# A nanobody and an alpha/beta hydrolase-like domain, mutation by mutation

Our target was the KANL3/Tex30 alpha/beta hydrolase-like domain-containing protein of Halopseudomonas yangmingensis: MQSPFMLALSERLESLSLRVHRFNFDYMEAIQRDGRRRPPDRMPRLLECFERQVAAIGTPPEQLFIAGKSMGGRVASLLATRLPVRGVLCYGYPFHPPGKPDNWRTAHLGELLCPMGVWQGTRDPFGTQEELSAIALPEQVEIRWIESGNHDLEPLRRSGLTQSGLLQTVAEDSLAFMRRHS

Our starting binder was this nanobody: QVQLQESGGGLVQPGGSLRLSCAASGLDISDYDMGWFRQAPGKEREFVAMIRAGSGSTDYADSVKGRFTISRDNGKNTVYLQMDSLKPEDTAVYYCAAYMELLILGGSKSSFSSWGQGTQVTVSS

A model of the two together, with the target as the first chain:
């Protein structure tokens, strides 16, 4: 559900003077209430929830960046094809299911109404750097490759990198992305 | 060290006007969205107005639209809030903040901005 990655990243974003609003999807809230495992809600319900949270902020969508990790980032990118938000940030975009590299989830990205930033581990099994070298993405999608990172941006021990250091870089890059598209 | 210093508050009668200032040091306001917020006794801090870093476009809470105007002077590194047609319900401590607003999936709700001391506005007959 909520990963240590997202908690650590959010703290770093807040330290950079970002005003961060957090939420969970309805199925995540239900898991938290009763502790029972259940599948994610279907896409229409996820989109409705995300859009409801945008409205609840009270800031016009055009002034709001929206973000998520993995499926949350995918839902954000789908919403951004019909709701003109200021930009999308995705941490570990799930380009395809692991083990199913022909099942790409990129068709809607050409219809984005705003820029999208993607921070992707080079070893992310949902879409590695090597796999994406053969794929053309729309111009509004910017990928920042995180060396040695997996889906949680955890580096291999032999890399000499730390997740903490990578998350700091990701937070700073996120702010830079937001400033470029303001 | 980032500091935001609000000034210009005071006591004013209903229908009156005030101009608030927010002097910034330790950051360049031209790089951030700048906003005004307010907090009345016993209430949560609420959004009043913002001005965007790049475009300079503005937005206002419904309760102040048409009465308040946010502006900035990048040369003086200062943000302003012109408040006209003041009402008793505008009574609050007013704060400015520098931020970029982000809605993100994950975890309990939180909000972070660098807050100054604030400036008291009291509208009373």
């Amino acid at each position: 559900m909520q990963s240590p990655f997202m908690l650590a990243l959010s703290e770093r974003l807040e330290s950079l003077s970002l005003r961060v609003h957090r939420f969970n999807f309805d199925y995540m809230e239900a898991i938290q209430r009763d502790g029972r495992r259940r599948p994610p809600d279907r896409m229409p319900r996820l989109l409705e929830c995300f859009e409801r949270q945008v409205a609840a902020i009270g800031t016009p969508p055009e002034q709001l960046f929206i973000a998520g990790k993995s499926m949350g980032g995918r839902v954000a990118s789908l919403l951004a094809t019909r709701l003109p938000v200021r930009g999308v940030l995705c941490y570990g975009y799930p380009f395809h299911p692991p083990g199913k590299p022909d099942n790409w989830r990129t068709a809607h990205l050409g219809e984005l109404l705003c820029p999208m930033g993607v921070w992707q581990g080079t070893r992310d099994p949902f879409g590695t750097q090597e796999e994406l070298s053969a794929i053309a993405l729309p111009e509004q999608v910017e990928i920042r490759w995180i060396e040695s990172g997996n889906h949680d941006l955890e580096p291999l021990r032999r890399s000499g990198l730390t997740q903490s250091g990578l998350l700091q870089t990701v937070a700073e890059d996120s702010l830079a992305f937001m400033r470029r598209h303001s | 060290q980032v500091q935001l210093q609000e000034s210009g508050g005071g006591l004013v009668q209903p229908g009156g006007s005030l101009r608030l200032s927010c002097a910034a040091s330790g950051l360049d306001i031209s790089d951030y969205d700048m906003g005004w917020f307010r907090q009345a006794p016993g209430k949560e801090r609420e959004f009043v107005a913002m001005i965007r870093a790049g475009s300079g476009s503005t937005d206002y809470a419904d309760s102040v639209k048409g009465r308040f105007t946010i502006s900035r002077d990048n040369g003086k590194n200062t943000v302003y809030l012109q408040m006209d047609s003041l009402k008793p319900e505008d009574t609050a401590v007013y704060y400015c903040a520098a931020y970029m607003e982000l809605l993100i999936l994950g975890g309990s709700k939180s909000s972070f901005s660098s807050w100054g001391q604030g400036t008291q506005v009291t509208v009373s007959s």

The site we will look at lay around two target strands, Arg19 to Phe23 and Phe65 to Gly68, and the neighboring helices and loops. Numbering runs sequentially along each chain, with no antibody scheme. Every structure and every change in binding came from computation, not from experiment.

The starting nanobody could not be placed on the target with confidence. It was our first parent, meaning the best design so far, from which the next was made and against which it was judged.

## Proline in place of Leu103, aspartate in place of Ser110, tyrosine in place of Phe112

We began in the binder's CDR3, with no reliable contacts for the old residues. Our note on this trio: predicted binding went down. The placement stayed uncertain, so contacts could not tell us why.

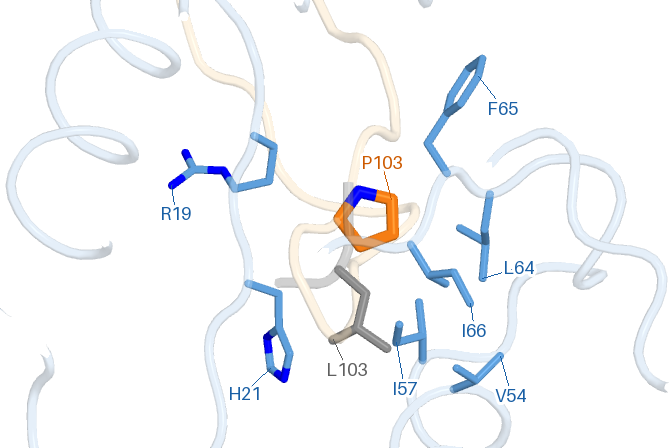
Proline in place of Leu103 near target His21, Val54 and Ile66, with the old side chain gray, the new one orange and target residues blue. In every panel, a dashed line is a polar contact in that particular model; the text counts only contacts that most of the models share.

## Glycine in place of Arg52, arginine in place of Ser57 and Leu103

Two mutations fell in CDR2 and one in CDR3, none at a residue with known partners. They were predicted to render the binder less potent than the parent. Again, there was no trustworthy pose to interpret.

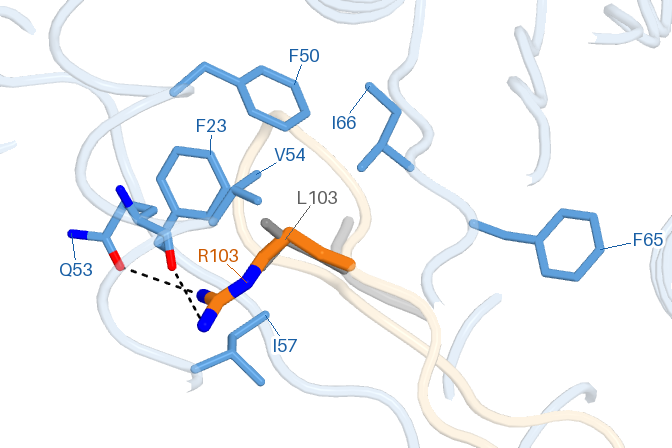
Arginine in place of Leu103 near target Phe23, Phe50 and Val54.

## Lysine in place of Asp33, asparagine in place of Gly106, serine in place of Gly107

Here a CDR1 charge was reversed and two CDR3 glycines, also without established contacts, gained side chains. When these mutations were applied, modelled binding weakened. The nanobody remained unplaced and the cause unclear.

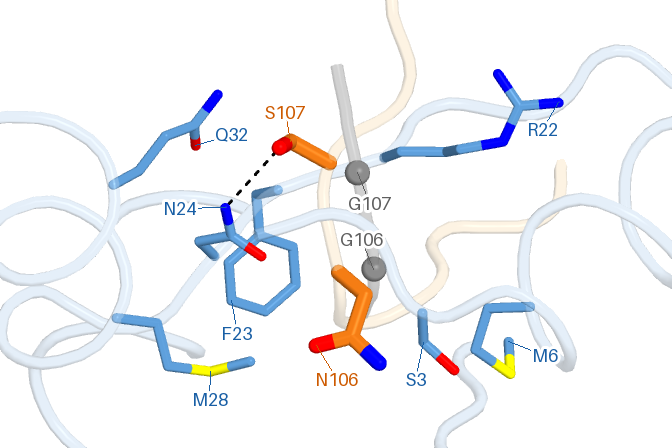
Asparagine in place of Gly106 and serine in place of Gly107 near target Met6, Arg22 and Phe23.

## Proline in place of Gly107

This put a rigid ring where CDR3 had a flexible glycine with no assigned partner. The note here: predicted binding stayed about level. No convincing pose appeared, and we kept the original parent.

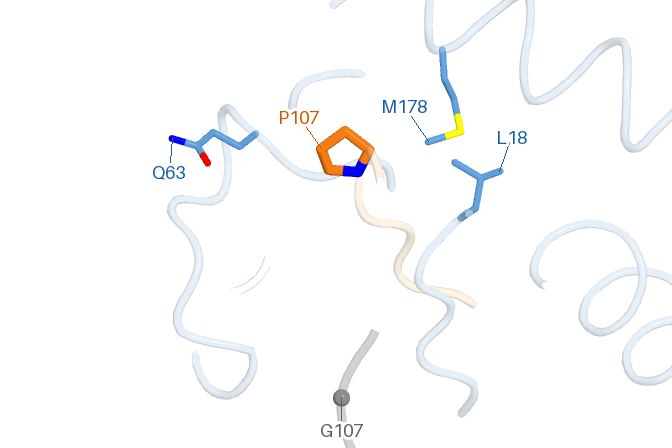
Proline in place of Gly107, with the old binder overlaid on the new pose, and target Leu18, Gln63 and Met178.

## Leucine in place of Met100, proline in place of Leu105 and Gly107

All three sat in CDR3, still without dependable contacts. Together they were predicted to make the binder more potent, and this design became the parent.

Now we had an interface. Leu100 formed backbone hydrogen bonds with target Ser17 and Arg19 and rested against target Met178 and Arg179. Pro105 met target Phe23, Phe25 and Phe50, and its backbone hydrogen-bonded to target Arg22. Pro107 lay against target Leu7. The prolines may have stiffened the loop while offering nonpolar rings to nonpolar partners. Pro107 had not sufficed alone, but we could not divide the credit further.

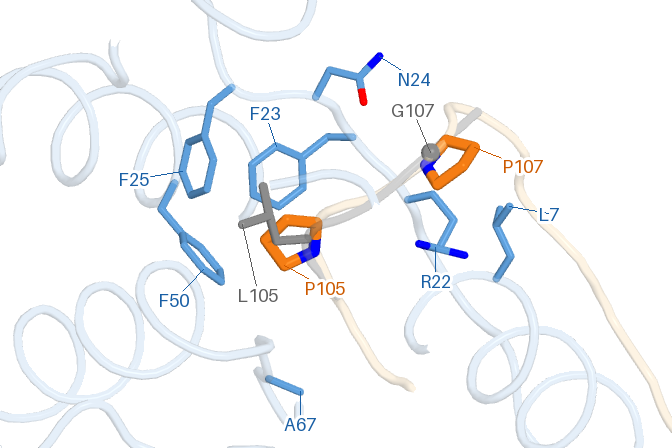
Proline in place of Leu105 and Gly107 near target Leu7, Phe23, Phe25 and Phe50.

## Isoleucine in place of Ala53, threonine in place of Gly106, serine in place of Pro107

In CDR2, Ala53 had grazed target Arg86. In CDR3, Gly106 had paired its backbone with target Phe23, and Pro107 had touched target Leu7. With these mutations applied, computed binding weakened sharply, and the pose became unreliable. Perhaps the loop needed glycine's freedom beside proline's rigidity, though Ile53 could also have contributed.

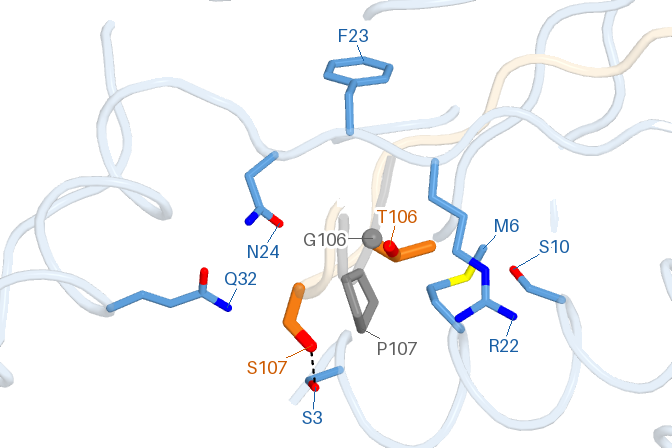
Threonine in place of Gly106 and serine in place of Pro107 near target Met6, Arg22 and Phe23.

## Valine in place of Ala98

Ala98, at the start of CDR3, had only brushed target Ser17. Our note on valine: predicted binding fell. No dependable placement remained. So light a contact explained little, but a branched side chain may have crowded the loop's base.

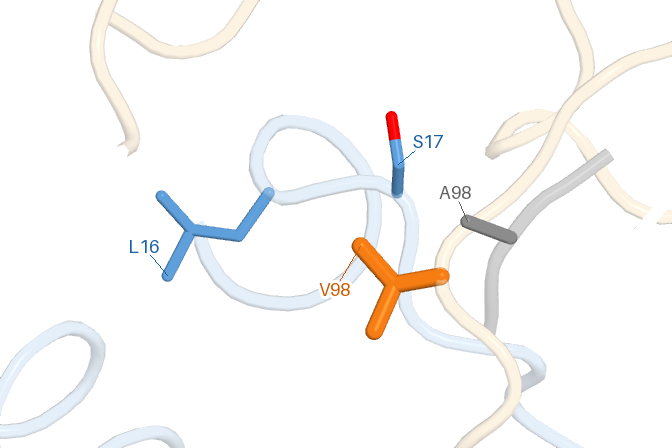
Valine in place of Ala98 near target Leu16 and Ser17.

## Methionine in place of Leu27, tryptophan in place of Tyr99, isoleucine in place of Ser114

Leu27 in CDR1 had skimmed target Ser17. In CDR3, Tyr99 had leaned on target Leu18 and Arg19, and Ser114 had hydrogen-bonded to target Ser17. The set was expected to leave the binder less potent, with its position in doubt. Losing the hydroxyl at 114 or enlarging the ring at 99 might have been responsible.

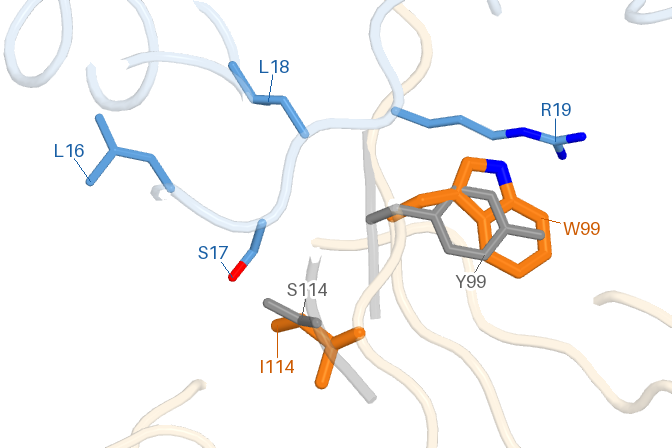
Tryptophan in place of Tyr99 and isoleucine in place of Ser114 near target Ser17, Leu18 and Arg19.

## Leucine in place of Lys109, glycine in place of Ser111

In CDR3, Lys109 had lightly touched target Glu14, Val20 and Arg22, while Ser111 had paired backbones with target Val20. When both were replaced, predicted binding weakened and no clear pose survived. Glycine may have loosened that pairing, or leucine may have suited its charged neighbors poorly.

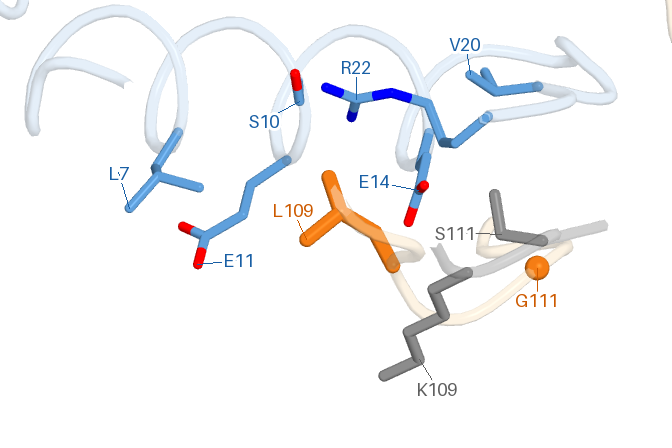
Leucine in place of Lys109 and glycine in place of Ser111 near target Glu14, Val20 and Arg22.

## Threonine in place of Ser114

We returned to the CDR3 serine that hydrogen-bonded to target Ser17. The note on threonine: predicted binding went up, giving us a new parent.

Thr114 kept the bond and also packed against that serine, plausibly through its added methyl group. Nearby, the binder's Ser108 gained contact with target Arg22, and its Ser110 hydrogen-bonded to that arginine's backbone.

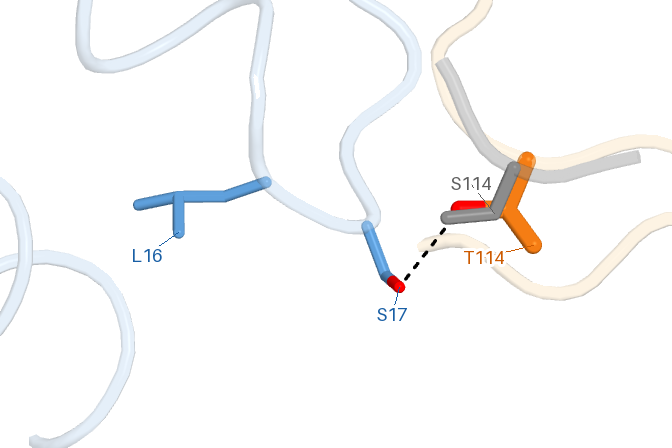
Threonine in place of Ser114 near target Leu16 and Ser17.

## Alanine in place of Ser113

Next door, Ser113 had hydrogen-bonded to the backbone of target Leu16. Alanine was predicted to render the binder less potent. It only grazed target Leu18, which traded contact with the binder's Tyr99 for Leu100, while the binder's Asp31 gained packing on target Arg179. The missing hydroxyl probably cost more than these shifts returned.

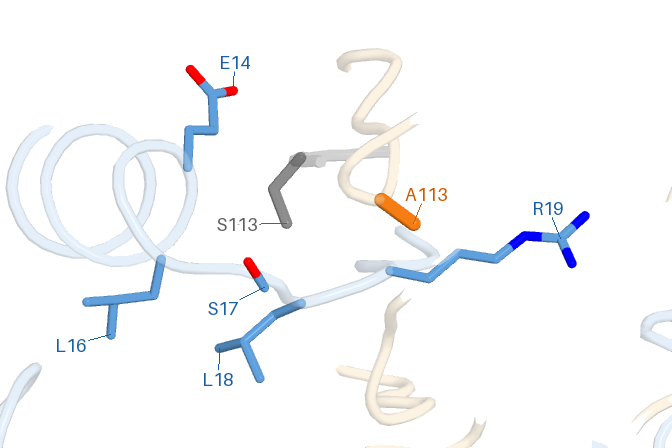
Alanine in place of Ser113 near target Leu16, Ser17 and Leu18.

## Threonine in place of Tyr32, serine in place of Thr114

Tyr32 in CDR1 had rested on target Ser17 and Arg179, and Thr114 had both bonded and packed with target Ser17. When this pair was applied, modelled binding strengthened, and the design became the parent.

Thr32 now bonded and packed with target Ser17, while Ser114 had no lasting contact. The salt bridge to target Arg179 passed from the binder's Asp31 to Asp33, although the binder's Arg52 came near that same positive charge. The binder's Ala97 reached target Arg19, while Arg52 left target Gln63 and Tyr99 left target Leu18. The interface seemed to have resettled, with CDR1 taking over the hydroxyl's job, but neither mutation was tested alone here.

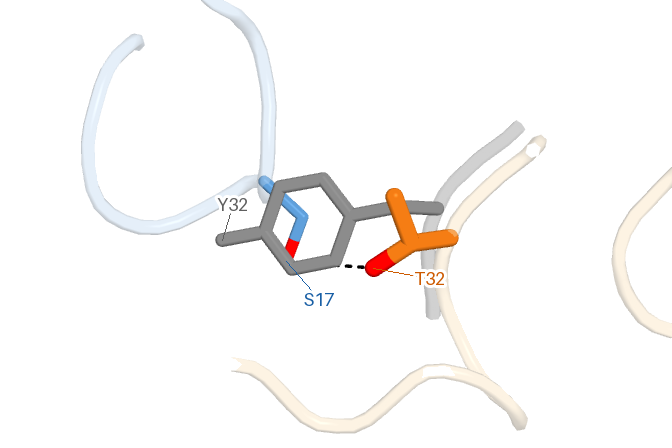
Threonine in place of Tyr32, with the old binder overlaid on the new pose, near target Ser17.

## Tyrosine in place of Thr32, glycine in place of Ser55

Thr32 had been holding target Ser17, and Ser55 in CDR2 had no steady partner. Our note on the pair: predicted binding dropped steeply, and confidence in the pose went too. Tyrosine had been tolerated in earlier parents, so it may have fitted the shifted interface poorly, though the glycine could share the blame.

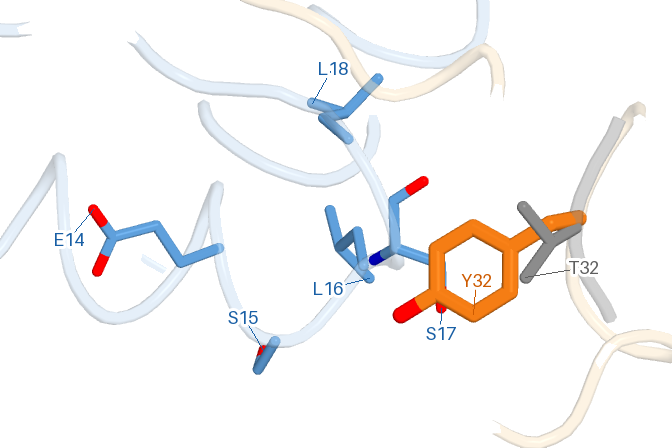
Tyrosine in place of Thr32, with the variant overlaid on the parent's pose, near target Leu16, Ser17 and Leu18.

## Tryptophan in place of Tyr99, alanine in place of Ser113

By now, these CDR3 residues had different partners. Tyr99 hydrogen-bonded to target Arg86 and touched target Ser182, and Ser113 lay against target His21. The mutations were predicted to make the binder far less potent, with no credible placement. Each removed a hydroxyl, and each had featured in an earlier setback, so either could have mattered.

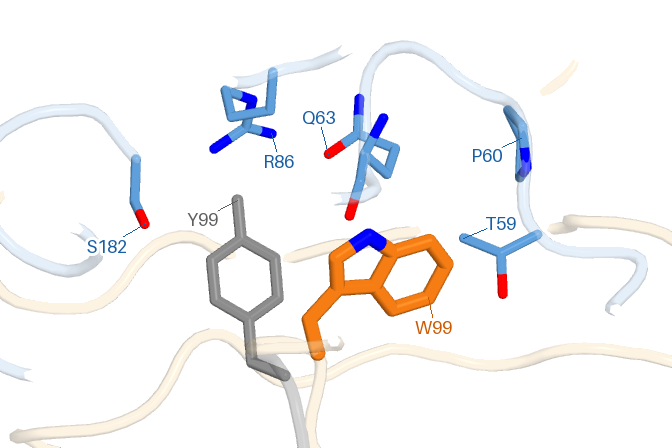
Tryptophan in place of Tyr99 near target Gln63, Arg86 and Ser182.

## Phenylalanine in place of Leu100 and Leu102

In CDR3, Leu100 had nestled against target Leu18 and Met178, and Leu102 against target Phe65 and Ile66. Both had paired backbones with target Arg19, and Leu102 also with target His21. With the rings introduced, computed binding weakened greatly and the pose lost definition. The extra bulk may have pried the backbones apart.

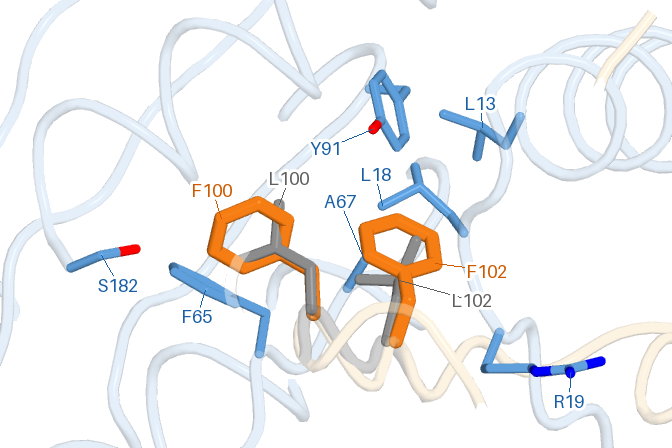
Phenylalanine in place of Leu100 and Leu102 near target Leu18, Arg19 and Phe65.

## What the predictions favored

The best design overall carried threonine in place of Tyr32, leucine in place of Met100, and proline in place of Leu105 and Gly107: QVQLQESGGGLVQPGGSLRLSCAASGLDISDTDMGWFRQAPGKEREFVAMIRAGSGSTDYADSVKGRFTISRDNGKNTVYLQMDSLKPEDTAVYYCAAYLELLIPGPSKSSFSSWGQGTQVTVSS

Its predicted binding was far better than at the start, though its interface was modelled with only moderate confidence.

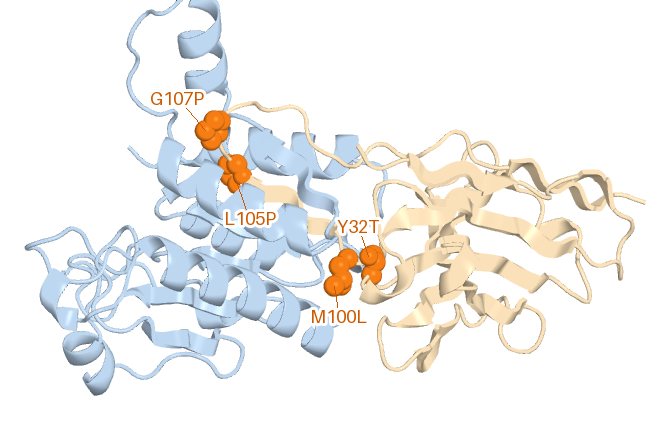
The final complex, with the target pale blue, the binder pale orange and side chains that differ from the start as orange spheres.

So what did this target want? The predictions favored a CDR3 that ran like a strand, with positions 100 to 106 hydrogen-bonding to the backbones of target Arg19, His21, Phe23, Phe65 and Ala67. Its side chains were mostly nonpolar: leucines at 100 and 102, Leu103 among target Phe23, Phe50, Val54 and Ile57, Ile104 against target Met6 and Ala67, and then Pro105, Gly106 and Pro107.

Around that core, the models favored acids facing arginines, with the binder's Glu101 at target Arg19 and Asp33 at target Arg179, although these were not tested singly. They also favored a small hydroxyl side chain for target Ser17, finally Thr32, and kept Tyr99 for target Arg86.

The clearest things to avoid were valine at 98 and alanine at 113, each predicted to weaken binding on its own. Evidence from combined mutations also argued against larger rings at 99, 100 and 102, and against disturbing Gly106 and Pro107.